Substitutions in a minibinder against an ANTAR domain-containing protein

The target is an ANTAR domain-containing protein from the Micrococcaceae, and the sequence used here may be only one domain of it. The site is a largely hydrophobic helical surface and the strands beside it, with a cluster of acidic residues at one end.

Target sequence: MVTRADALQYELGQGPCLTAWAMEETVIVRDVETDPRWPDWTDAVKGMPIHAVVSTPLIAEQECIGALKIYSDRAGAFDEDEARVLELFAAPAATLLANIQASEAPHRISEALAESLHSRDLVNRACGILMQRHSLTVDMALAELMRRARQQNSTLGQISADLVAGIPAALD

Starting binder, 67 residues: PSLDLYVELRRISDDDDDLIEVILYFPKSLASEELLDELRKIGERGARSYEEEQDGDVVRVRFIFPV

Predicted structure:
């Protein structure tokens, strides 16, 4: 979902991240539905859970090499305080991007991160299953998944994937 | 190609103050000492708390900032 919203900015040639990159300034979108700056992008993301955006440029060696962004499903979620905090992370994000660009495998971070995001999604879904089945709090469900991963000498992601797919784990 | 650093940022409430939580995820293979040092300095300079942990092949770093 977020990946699609990002791709739409490049396809349409407009959006908060492109503006932050081009202007080398942090962009705050308090309410996507009412912000008039990118009508084509705003229309294209209608119906997605994207209602606020903050994007900050990544400056390395006095050159803008990209933009760091976050989305929220709540209008008004971001103001100048969130923007100020996000700006603190522009330097480490630029360092990471510069290191990736020097790599012989420039797509490796995108693939590794996509796998990690899928694992995190599976963990959250598995926690939900355990919370419902065993009347656990979210903290207790996560602790149970970690216990199972340790006991089965497996990863948290694999245990979660099996649970979501309905594959019986080696539990009781 | 764009940077695919995953960042979660949200406002949370404490009884005394509003706080901002930042969680970063990135691959362990890219967790250079330079990157970790930069993140730790951010934690030392302005965060109320800083947590760094590994979840499989992913490093997860969590900051809490006062507003």
């Amino acid at each position: 979902m977020v990946t699609r919203a990002d791709a739409l900015q490049y396809e349409l040639g407009q959006g908060p991240c492109l503006t932050a990159w081009a202007m080398e300034e942090t962009v705050i979108v308090r309410d996507v539905e009412t912000d008039p700056r990118w009508p084509d992008w705003t229309d294209a993301v209608k119906g997605m859970p994207i209602h606020a955006v903050v994007s900050t440029p990544l400056i390395a060696e006095q050159e803008c090499i990209g933009a760091l962004k976050i989305y929220s499903d709540r209008a008004g979620a971001f103001d100048e305080d969130e923007a100020r905090v996000l700006e603190l992370f522009a330097a480490p994000a630029a360092t990471l991007l510069a290191n990736i660009q020097a790599s012989e495998a420039p797509h490796r971070i995108s693939e590794a991160l996509a796998e990690s995001l899928h694992s995190r999604d599976l963990v959250n879904r598995a926690c939900g299953i355990l919370m419902q089945r065993h009347s656990l709090t979210v903290d207790m469900a996560l602790a149970e998944l970690m216990r199972r991963a340790r006991q089965q000498n497996s990863t948290l992601g694999q245990i979660s994937a099996d649970l979501v797919a309905g594959i019986p784990a080696a539990l009781d | 190609p764009s940077l695919d650093l995953y960042v979660e940022l949200r406002r949370i409430s404490d009884d005394d103050d509003d706080l901002i939580e930042v969680i970063l995820y990135f691959p362990k293979s890219l967790a250079s000492e330079e990157l970790l040092d930069e993140l730790r300095k951010i934690g030392e300079r302005g965060a109320r708390s800083y947590e760094e942990e590994q979840d499989g092949d992913v490093v997860r770093v969590r900051f809490i900032f006062p507003v």

Nothing here is measured in a laboratory: all structures and outcomes are computed predictions.

The starting binder lays its strands and a helix across the target's Val85, Leu88, Phe89, Pro92 and Leu96, while its Arg11 forms salt bridges with the target's Asp79, Asp81 and Glu82. Each trial makes substitutions in the parent, the best design so far, and is compared with it.

Trial 1 puts isoleucine in place of Leu9, and the variant is predicted to bind more weakly. From the binder's first strand, leucine touches the target's Ile70, Phe78, Glu82, Val85 and Leu86. Isoleucine loses Phe78 and Val85, the binder shifts, and its Val67 leaves the target's Asp81. The two side chains are the same size, but isoleucine branches nearer the backbone, so shape probably matters here. The parent stays.

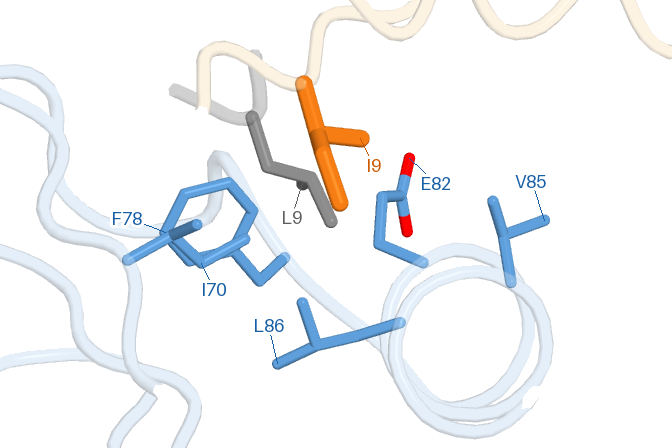
Isoleucine in place of Leu9 near the target's Ile70, Phe78 and Val85, with the old side chain gray, the new one orange and target residues blue. These views use one predicted model apiece and draw its polar contacts as dashes; the discussion ignores those that don't recur across predictions.

Trial 2 combines isoleucine in place of Leu5, tyrosine in place of Arg11, valine in place of Ile20 and arginine in place of Glu38. Predicted affinity is far lower, and no reliable complex emerges. Tyrosine cannot reproduce Arg11's salt bridges, and the other changes alter residues that meet the target's Leu96, Val85 and Thr95. Any of them could contribute, and all are dropped.

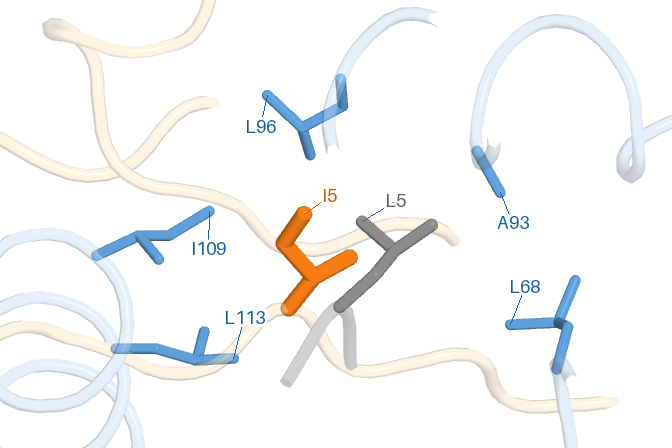
Isoleucine in place of Leu5, with the target's Leu68, Ala93 and Leu96.

Trial 3 brings alanine in place of Leu3, serine in place of Arg11, methionine in place of Leu35 and glutamine in place of Glu38. The set is predicted to be severely damaging and is discarded. The binder's position becomes uncertain, so only the old contacts offer clues. Alanine is short for a position that reaches the target's Ala93, Leu96 and Leu97, and serine has no charge to offer the acidic cluster.

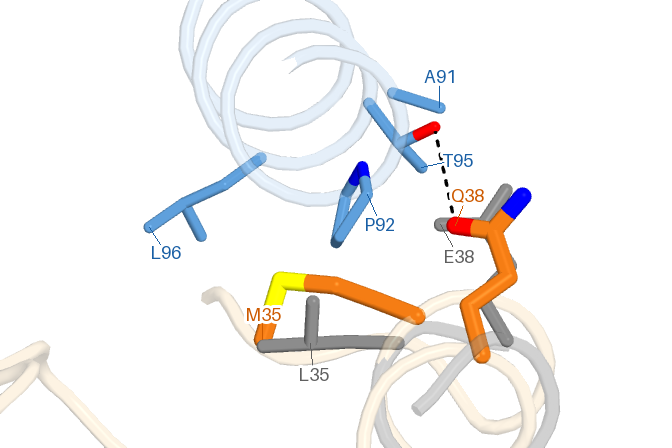
Glutamine in place of Glu38 and methionine in place of Leu35, with the target's Pro92, Thr95 and Leu96.

With alanine in place of Ile42, trial 4 underperforms in silico. On the binder's helix, isoleucine rests against the target's Leu88, Phe89 and Pro92. Alanine keeps Leu88 and Phe89 but no longer reaches Pro92. The binder's Arg45 gains a contact with Leu88, which apparently does not make up for the lost hydrophobic bulk. Ile42 is kept.

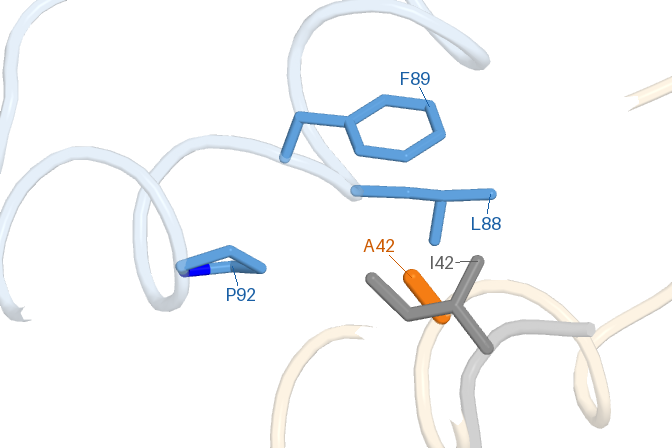
Alanine in place of Ile42, with the target's Leu88, Phe89 and Pro92.

Trial 5 has glutamate in place of Tyr6, aspartate in place of Leu30 and glutamate in place of Asp55. It is predicted to bind more weakly, so the parent stands. Binder positions 6 and 55 make no lasting contact with the target before or after. Leu30, in a loop, lies against the target's Leu96 and Ile100, and aspartate retains only Leu96. A charge on this oily surface is the likeliest cause, although the other changes could act through the binder's fold.

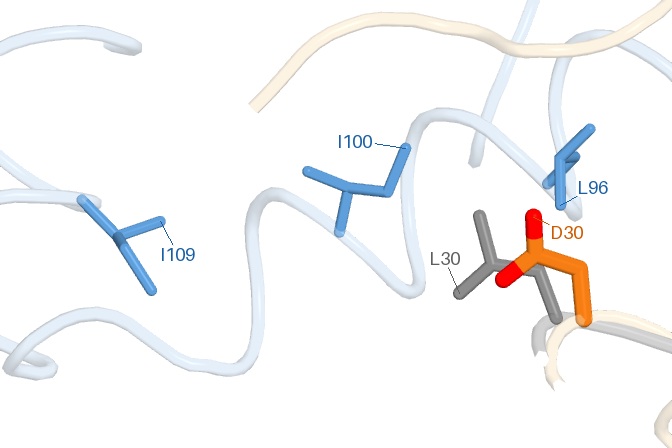
Aspartate in place of Leu30, with the target's Leu96 and Ile100.

Trial 6 uses glutamate in place of Leu9, tyrosine in place of Ile20 and valine in place of Ile42. Predicted affinity falls sharply, with no dependable docking, and none is kept. Glutamate would put a negative charge among hydrophobic residues and beside the target's Glu82. Tyrosine may crowd the spot where Ile20 meets the target's Val85, and valine trims the contact surface at position 42.

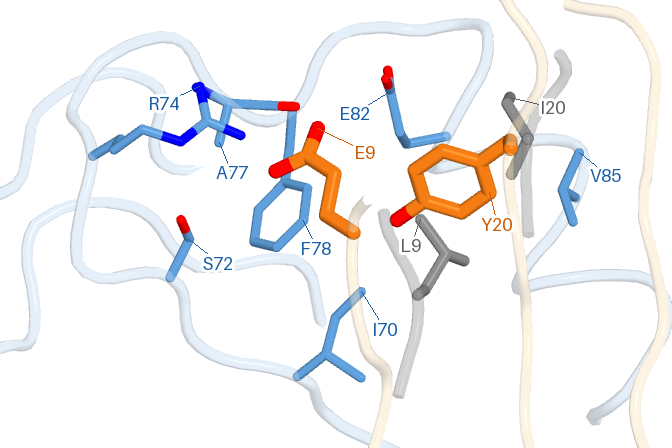
Glutamate in place of Leu9 and tyrosine in place of Ile20, with the target's Ile70, Phe78, Glu82 and Val85.

Trial 7 introduces proline in place of Asp4, isoleucine in place of Val7 and phenylalanine in place of Leu39. The variant is predicted to bind more tightly and becomes the parent. Asp4 has no steady partner, whereas proline meets the target's Ile100 and may also stiffen the binder's loop. Ile7 keeps the target's Leu68 but loses Ile70. Phe39 touches the target's Phe89 and Pro92 as leucine does, now with an aromatic ring. The added hydrophobic surface plausibly helps, but the credit cannot be divided.

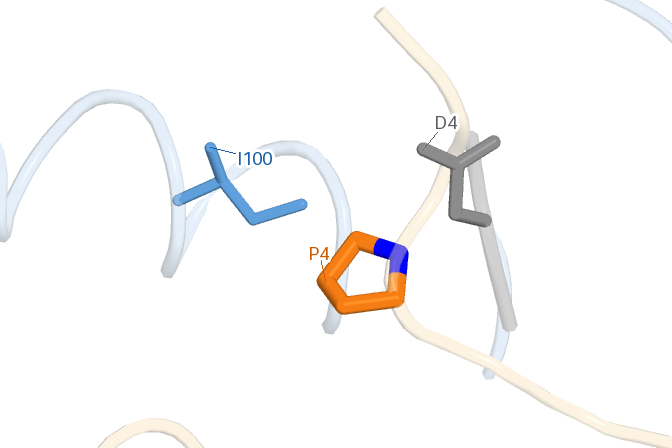
Proline in place of Asp4, with the target's Ile100.

In trial 8, the binder has glutamate in place of Leu30, aspartate in place of Glu38 and histidine in place of Phe63. It underperforms badly in silico, leaving no trustworthy arrangement to inspect, and is set aside. In the parent, Leu30 covers the target's Leu96, Asn99 and Ile100, Glu38 hydrogen-bonds to Thr95, and Phe63 touches Phe89. The substitutions make hydrophobic contacts polar and shorten a hydrogen-bonding side chain, all plausible costs.

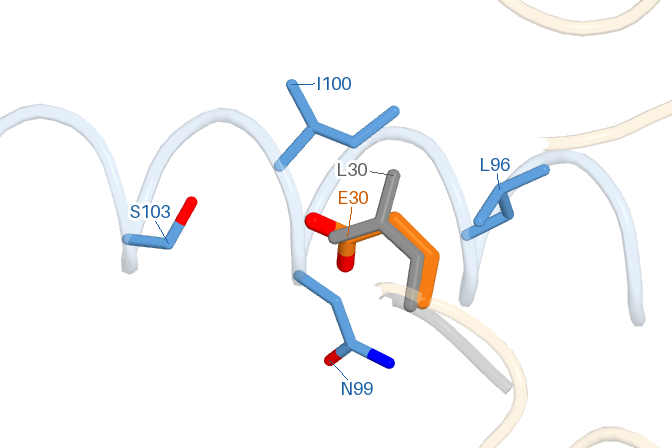
Glutamate in place of Leu30, with the target's Leu96, Asn99 and Ile100.

Trial 9, isoleucine in place of Leu24, is predicted to be tolerated, with about the same affinity. Either side chain reaches from the binder's second strand to the target's Phe89. The exchange that is costly at position 9 thus seems to matter little here. With no clear gain, the parent is unchanged.

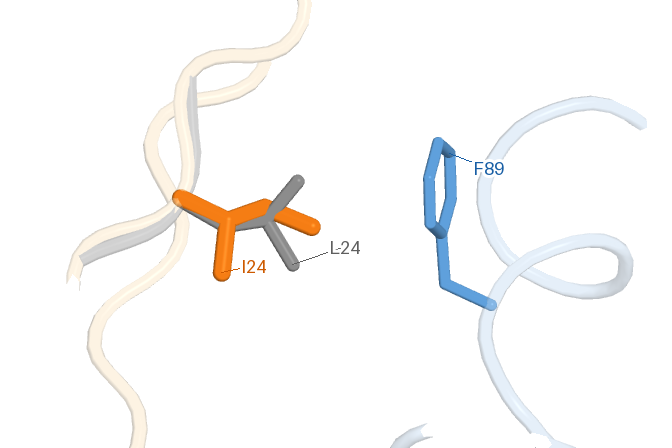
Isoleucine in place of Leu24, with the target's Phe89.

Trial 10 puts asparagine in place of Arg11, glutamate in place of Phe39, lysine in place of Phe63 and leucine in place of Phe65. It is predicted to bind far more weakly, cannot be placed reliably, and is dropped. All three phenylalanines touch the target's Phe89 in the parent. Stripping those rings away, bringing in charges and removing Arg11 probably undermines both the hydrophobic center and the acidic end of the interface.

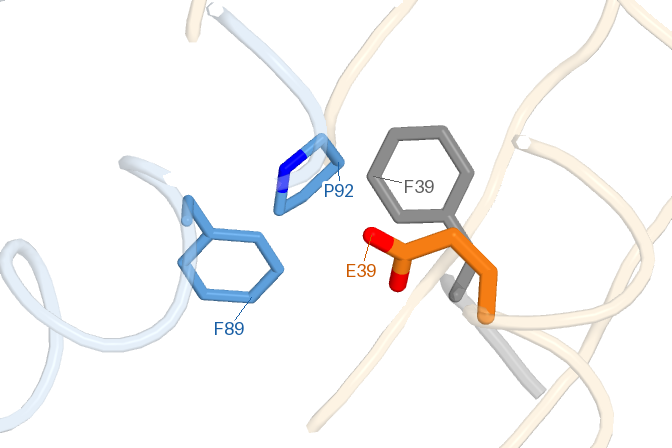
Glutamate in place of Phe39, with the target's Phe89 and Pro92.

Trial 11 tests tyrosine in place of Ile7, histidine in place of Arg11, threonine in place of Ser32 and leucine in place of Glu34. Predicted affinity is much lower, the docking is uncertain, and the parent stays. Histidine is shorter than arginine and mostly uncharged, a poor substitute beside acidic residues. Yet the other changes also affect contacts, with the target's Leu68, Asn99 and Thr95 respectively, so the cause remains open.

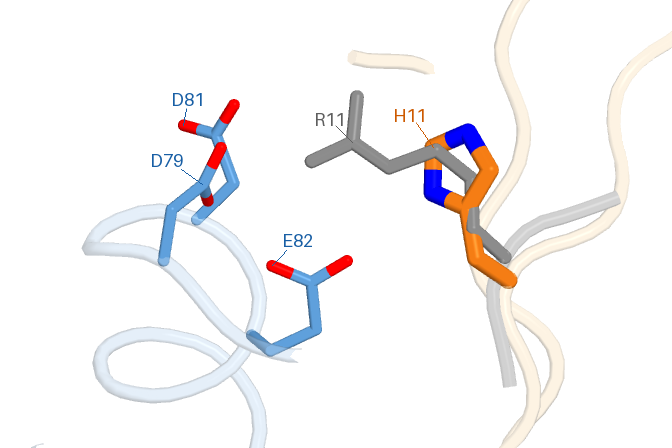
Histidine in place of Arg11, with the target's Asp79, Asp81 and Glu82.

Trial 12 combines phenylalanine in place of Leu3, isoleucine in place of Leu9, and tryptophan in place of both Phe63 and Phe65. The group is predicted to be very damaging, gives no credible complex and is rejected. Ile9 already underperforms alone in trial 1. The larger rings may also be hard to fit where the parent meets the target's Leu97, Val85, Leu88 and Phe89.

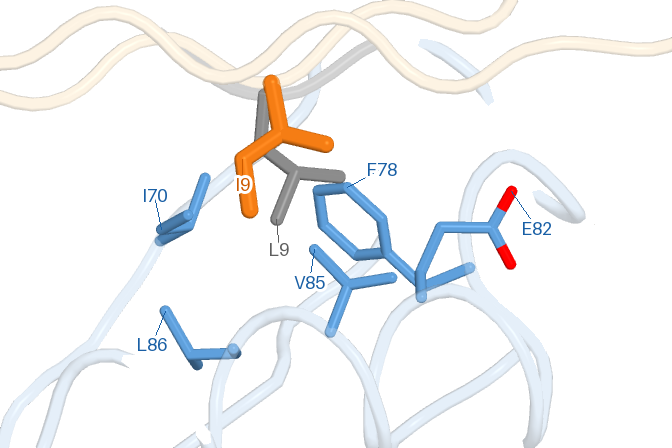
Isoleucine in place of Leu9, with the target's Ile70, Glu82 and Leu86.

Trial 13 has valine in place of Leu3, tyrosine in place of Leu9 and tyrosine in place of Phe65. It falls far short of the parent in silico and is not kept. No binding position is well supported, so explanations are tentative. Valine may not reach the target's Leu97, Tyr9 may be too bulky between its Ile70 and Leu86, and Tyr65 brings a hydroxyl toward a hydrophobic surface.

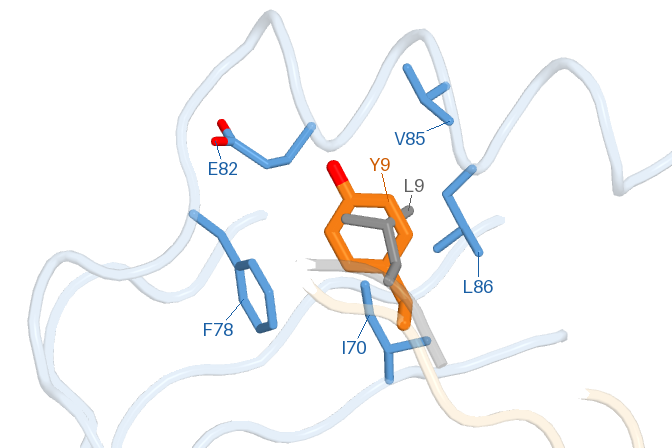
Tyrosine in place of Leu9, with the target's Ile70, Phe78 and Leu86.

Trial 14 puts arginine in place of Leu9, and predicted affinity is far lower. Arginine gives up leucine's contacts with the target's Ile70 and Leu86 and forms salt bridges with its Asp79 and Glu82. The binder shifts, and its Arg11 loses the bridges to Asp79 and Asp81. The new charge seems to compete with the existing one while sacrificing hydrophobic packing, a reminder that a new salt bridge need not be a net gain. Leu9 stays.

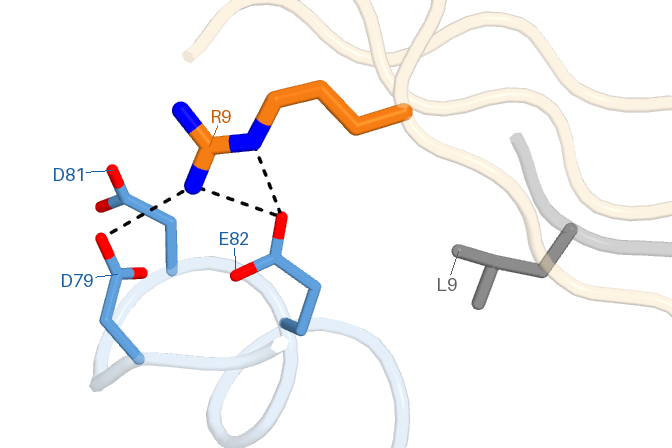
Arginine in place of Leu9, with the target's Asp79, Asp81 and Glu82.

Trial 15 brings phenylalanine in place of Pro4, leucine in place of Arg11 and leucine in place of Ile20. The variant is predicted to bind much more weakly, with no convincing docking, and is discarded. Leu11 would face the target's acidic cluster without a balancing charge. The other changes reshape contacts with the target's Ile100 and Val85 and may share the blame.

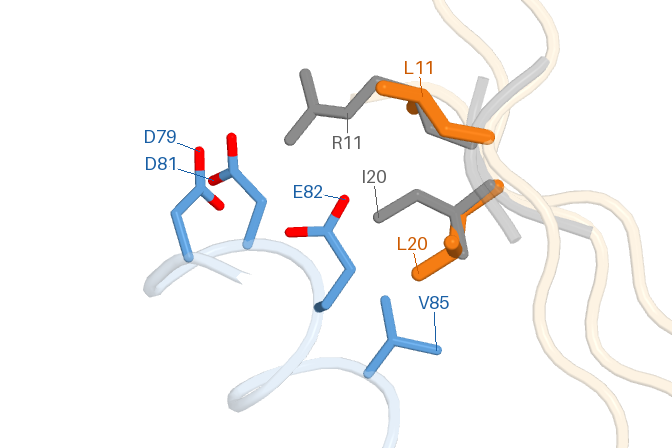
Leucine in place of both Ile20 and Arg11, with the target's Asp79, Asp81, Glu82 and Val85.

Trial 16, glutamine in place of Glu38, is predicted to be advantageous and is carried forward. Like glutamate, glutamine touches the target's Pro92 and hydrogen-bonds to its Thr95, though it no longer packs against Thr95. The contacts do not explain the gain; a neutral amide may simply be easier to bury than a charge. The same substitution appears in trial 3, which shows how a group can hide a useful change.

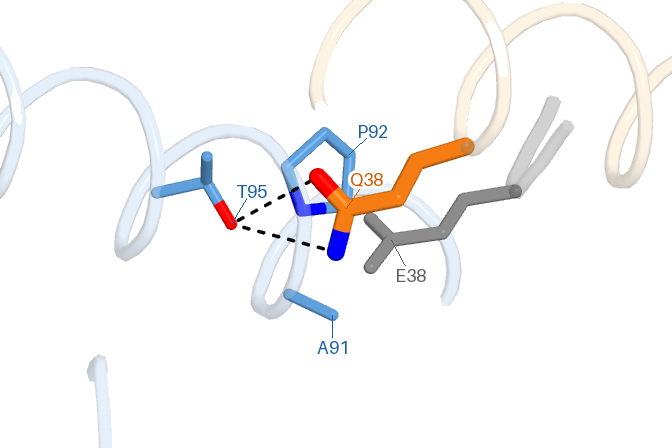
Glutamine in place of Glu38, with the target's Pro92 and Thr95.

Trial 17 uses serine in place of Val22, histidine in place of Ser32 and tyrosine in place of Phe65. Predicted affinity is much lower, so the parent stays. Ser22 still touches the target's Phe89, but His32 only rests against Asn99, losing serine's hydrogen bond, and Tyr65 keeps Leu88 while losing Val85 and Phe89. The binder's Phe39 also leaves Phe89, and its Leu9 leaves the target's Phe78 and Leu86. New contacts from the binder's Pro4 and Leu5, to the target's Leu113 and Ala93, apparently cannot offset a loosened center.

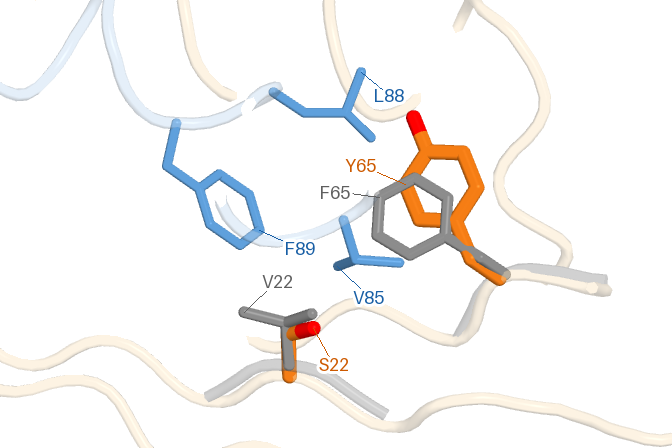
Tyrosine in place of Phe65 and serine in place of Val22, with the target's Val85, Leu88 and Phe89.

Trial 18 combines serine in place of Pro1, isoleucine in place of Ser13, valine in place of Leu24 and valine in place of Leu35. It outperforms the parent in silico, and all four are kept. Binder positions 1 and 13 have no stable target contact either way. Val24 retains the target's Phe89, while Val35 keeps Thr95 and trades Pro92 for Leu96. The binder's Leu3 gains the target's Leu58 and Leu68, and Pro4 gains Leu96, although Leu9 loses Phe78 and Leu30 loses Leu96. The smaller valines may let the binder settle differently, but no substitution is isolated.

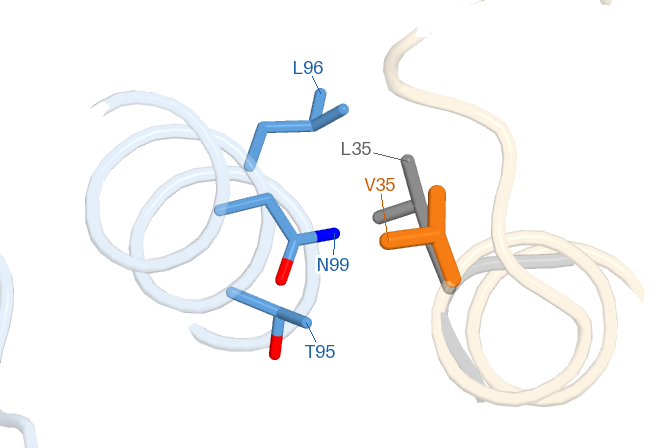
Valine in place of Leu35, with the target's Thr95, Leu96 and Asn99.

This design is the best overall, with a confidently modelled interface and a predicted affinity far above that of the starting binder. It carries Ser1, Pro4, Ile7, Ile13, Val24, Val35, Gln38 and Phe39.

Final binder: SSLPLYIELRRIIDDDDDLIEVIVYFPKSLASEEVLDQFRKIGERGARSYEEEQDGDVVRVRFIFPV

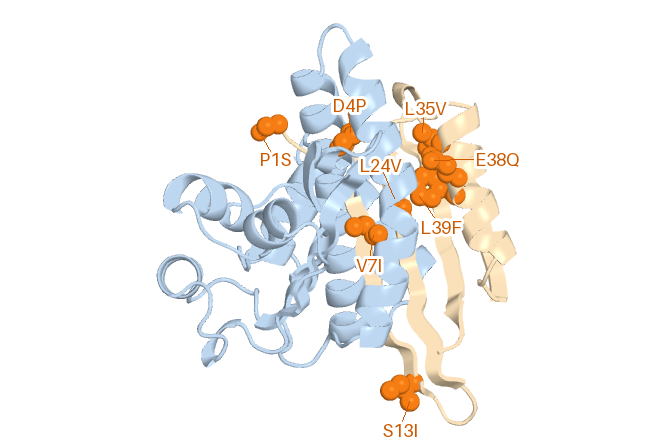
The whole final complex, with the target pale blue, the binder pale orange and side chains that differ from the start as orange spheres.

For this target, the predictions favor a hydrophobic center with polar contacts at the edges. The target's Phe89 is surrounded by the binder's Ile7, Val22, Val24, Phe39, Ile42, Phe63 and Phe65. Position 42 prefers isoleucine to alanine, while position 24 accepts several aliphatic side chains. Position 9 favors leucine against the target's Ile70 and Leu86, and the binder's Leu3, Pro4, Leu5, Leu30 and Val35 cover the patch around the target's Leu96, Leu97 and Ile100.

At the edges, the predictions favor glutamine at binder position 38 for the target's Thr95, and the best design keeps Ser32 for Asn99 and Arg11 for the acidic cluster. Every variant lacking Arg11 fares far worse, though it is never changed alone. The substitutions to avoid are isoleucine or arginine at position 9, alanine at 42 and, on the weaker evidence of grouped changes, acidic residues at 30 and polar or oversized side chains around the target's Phe89.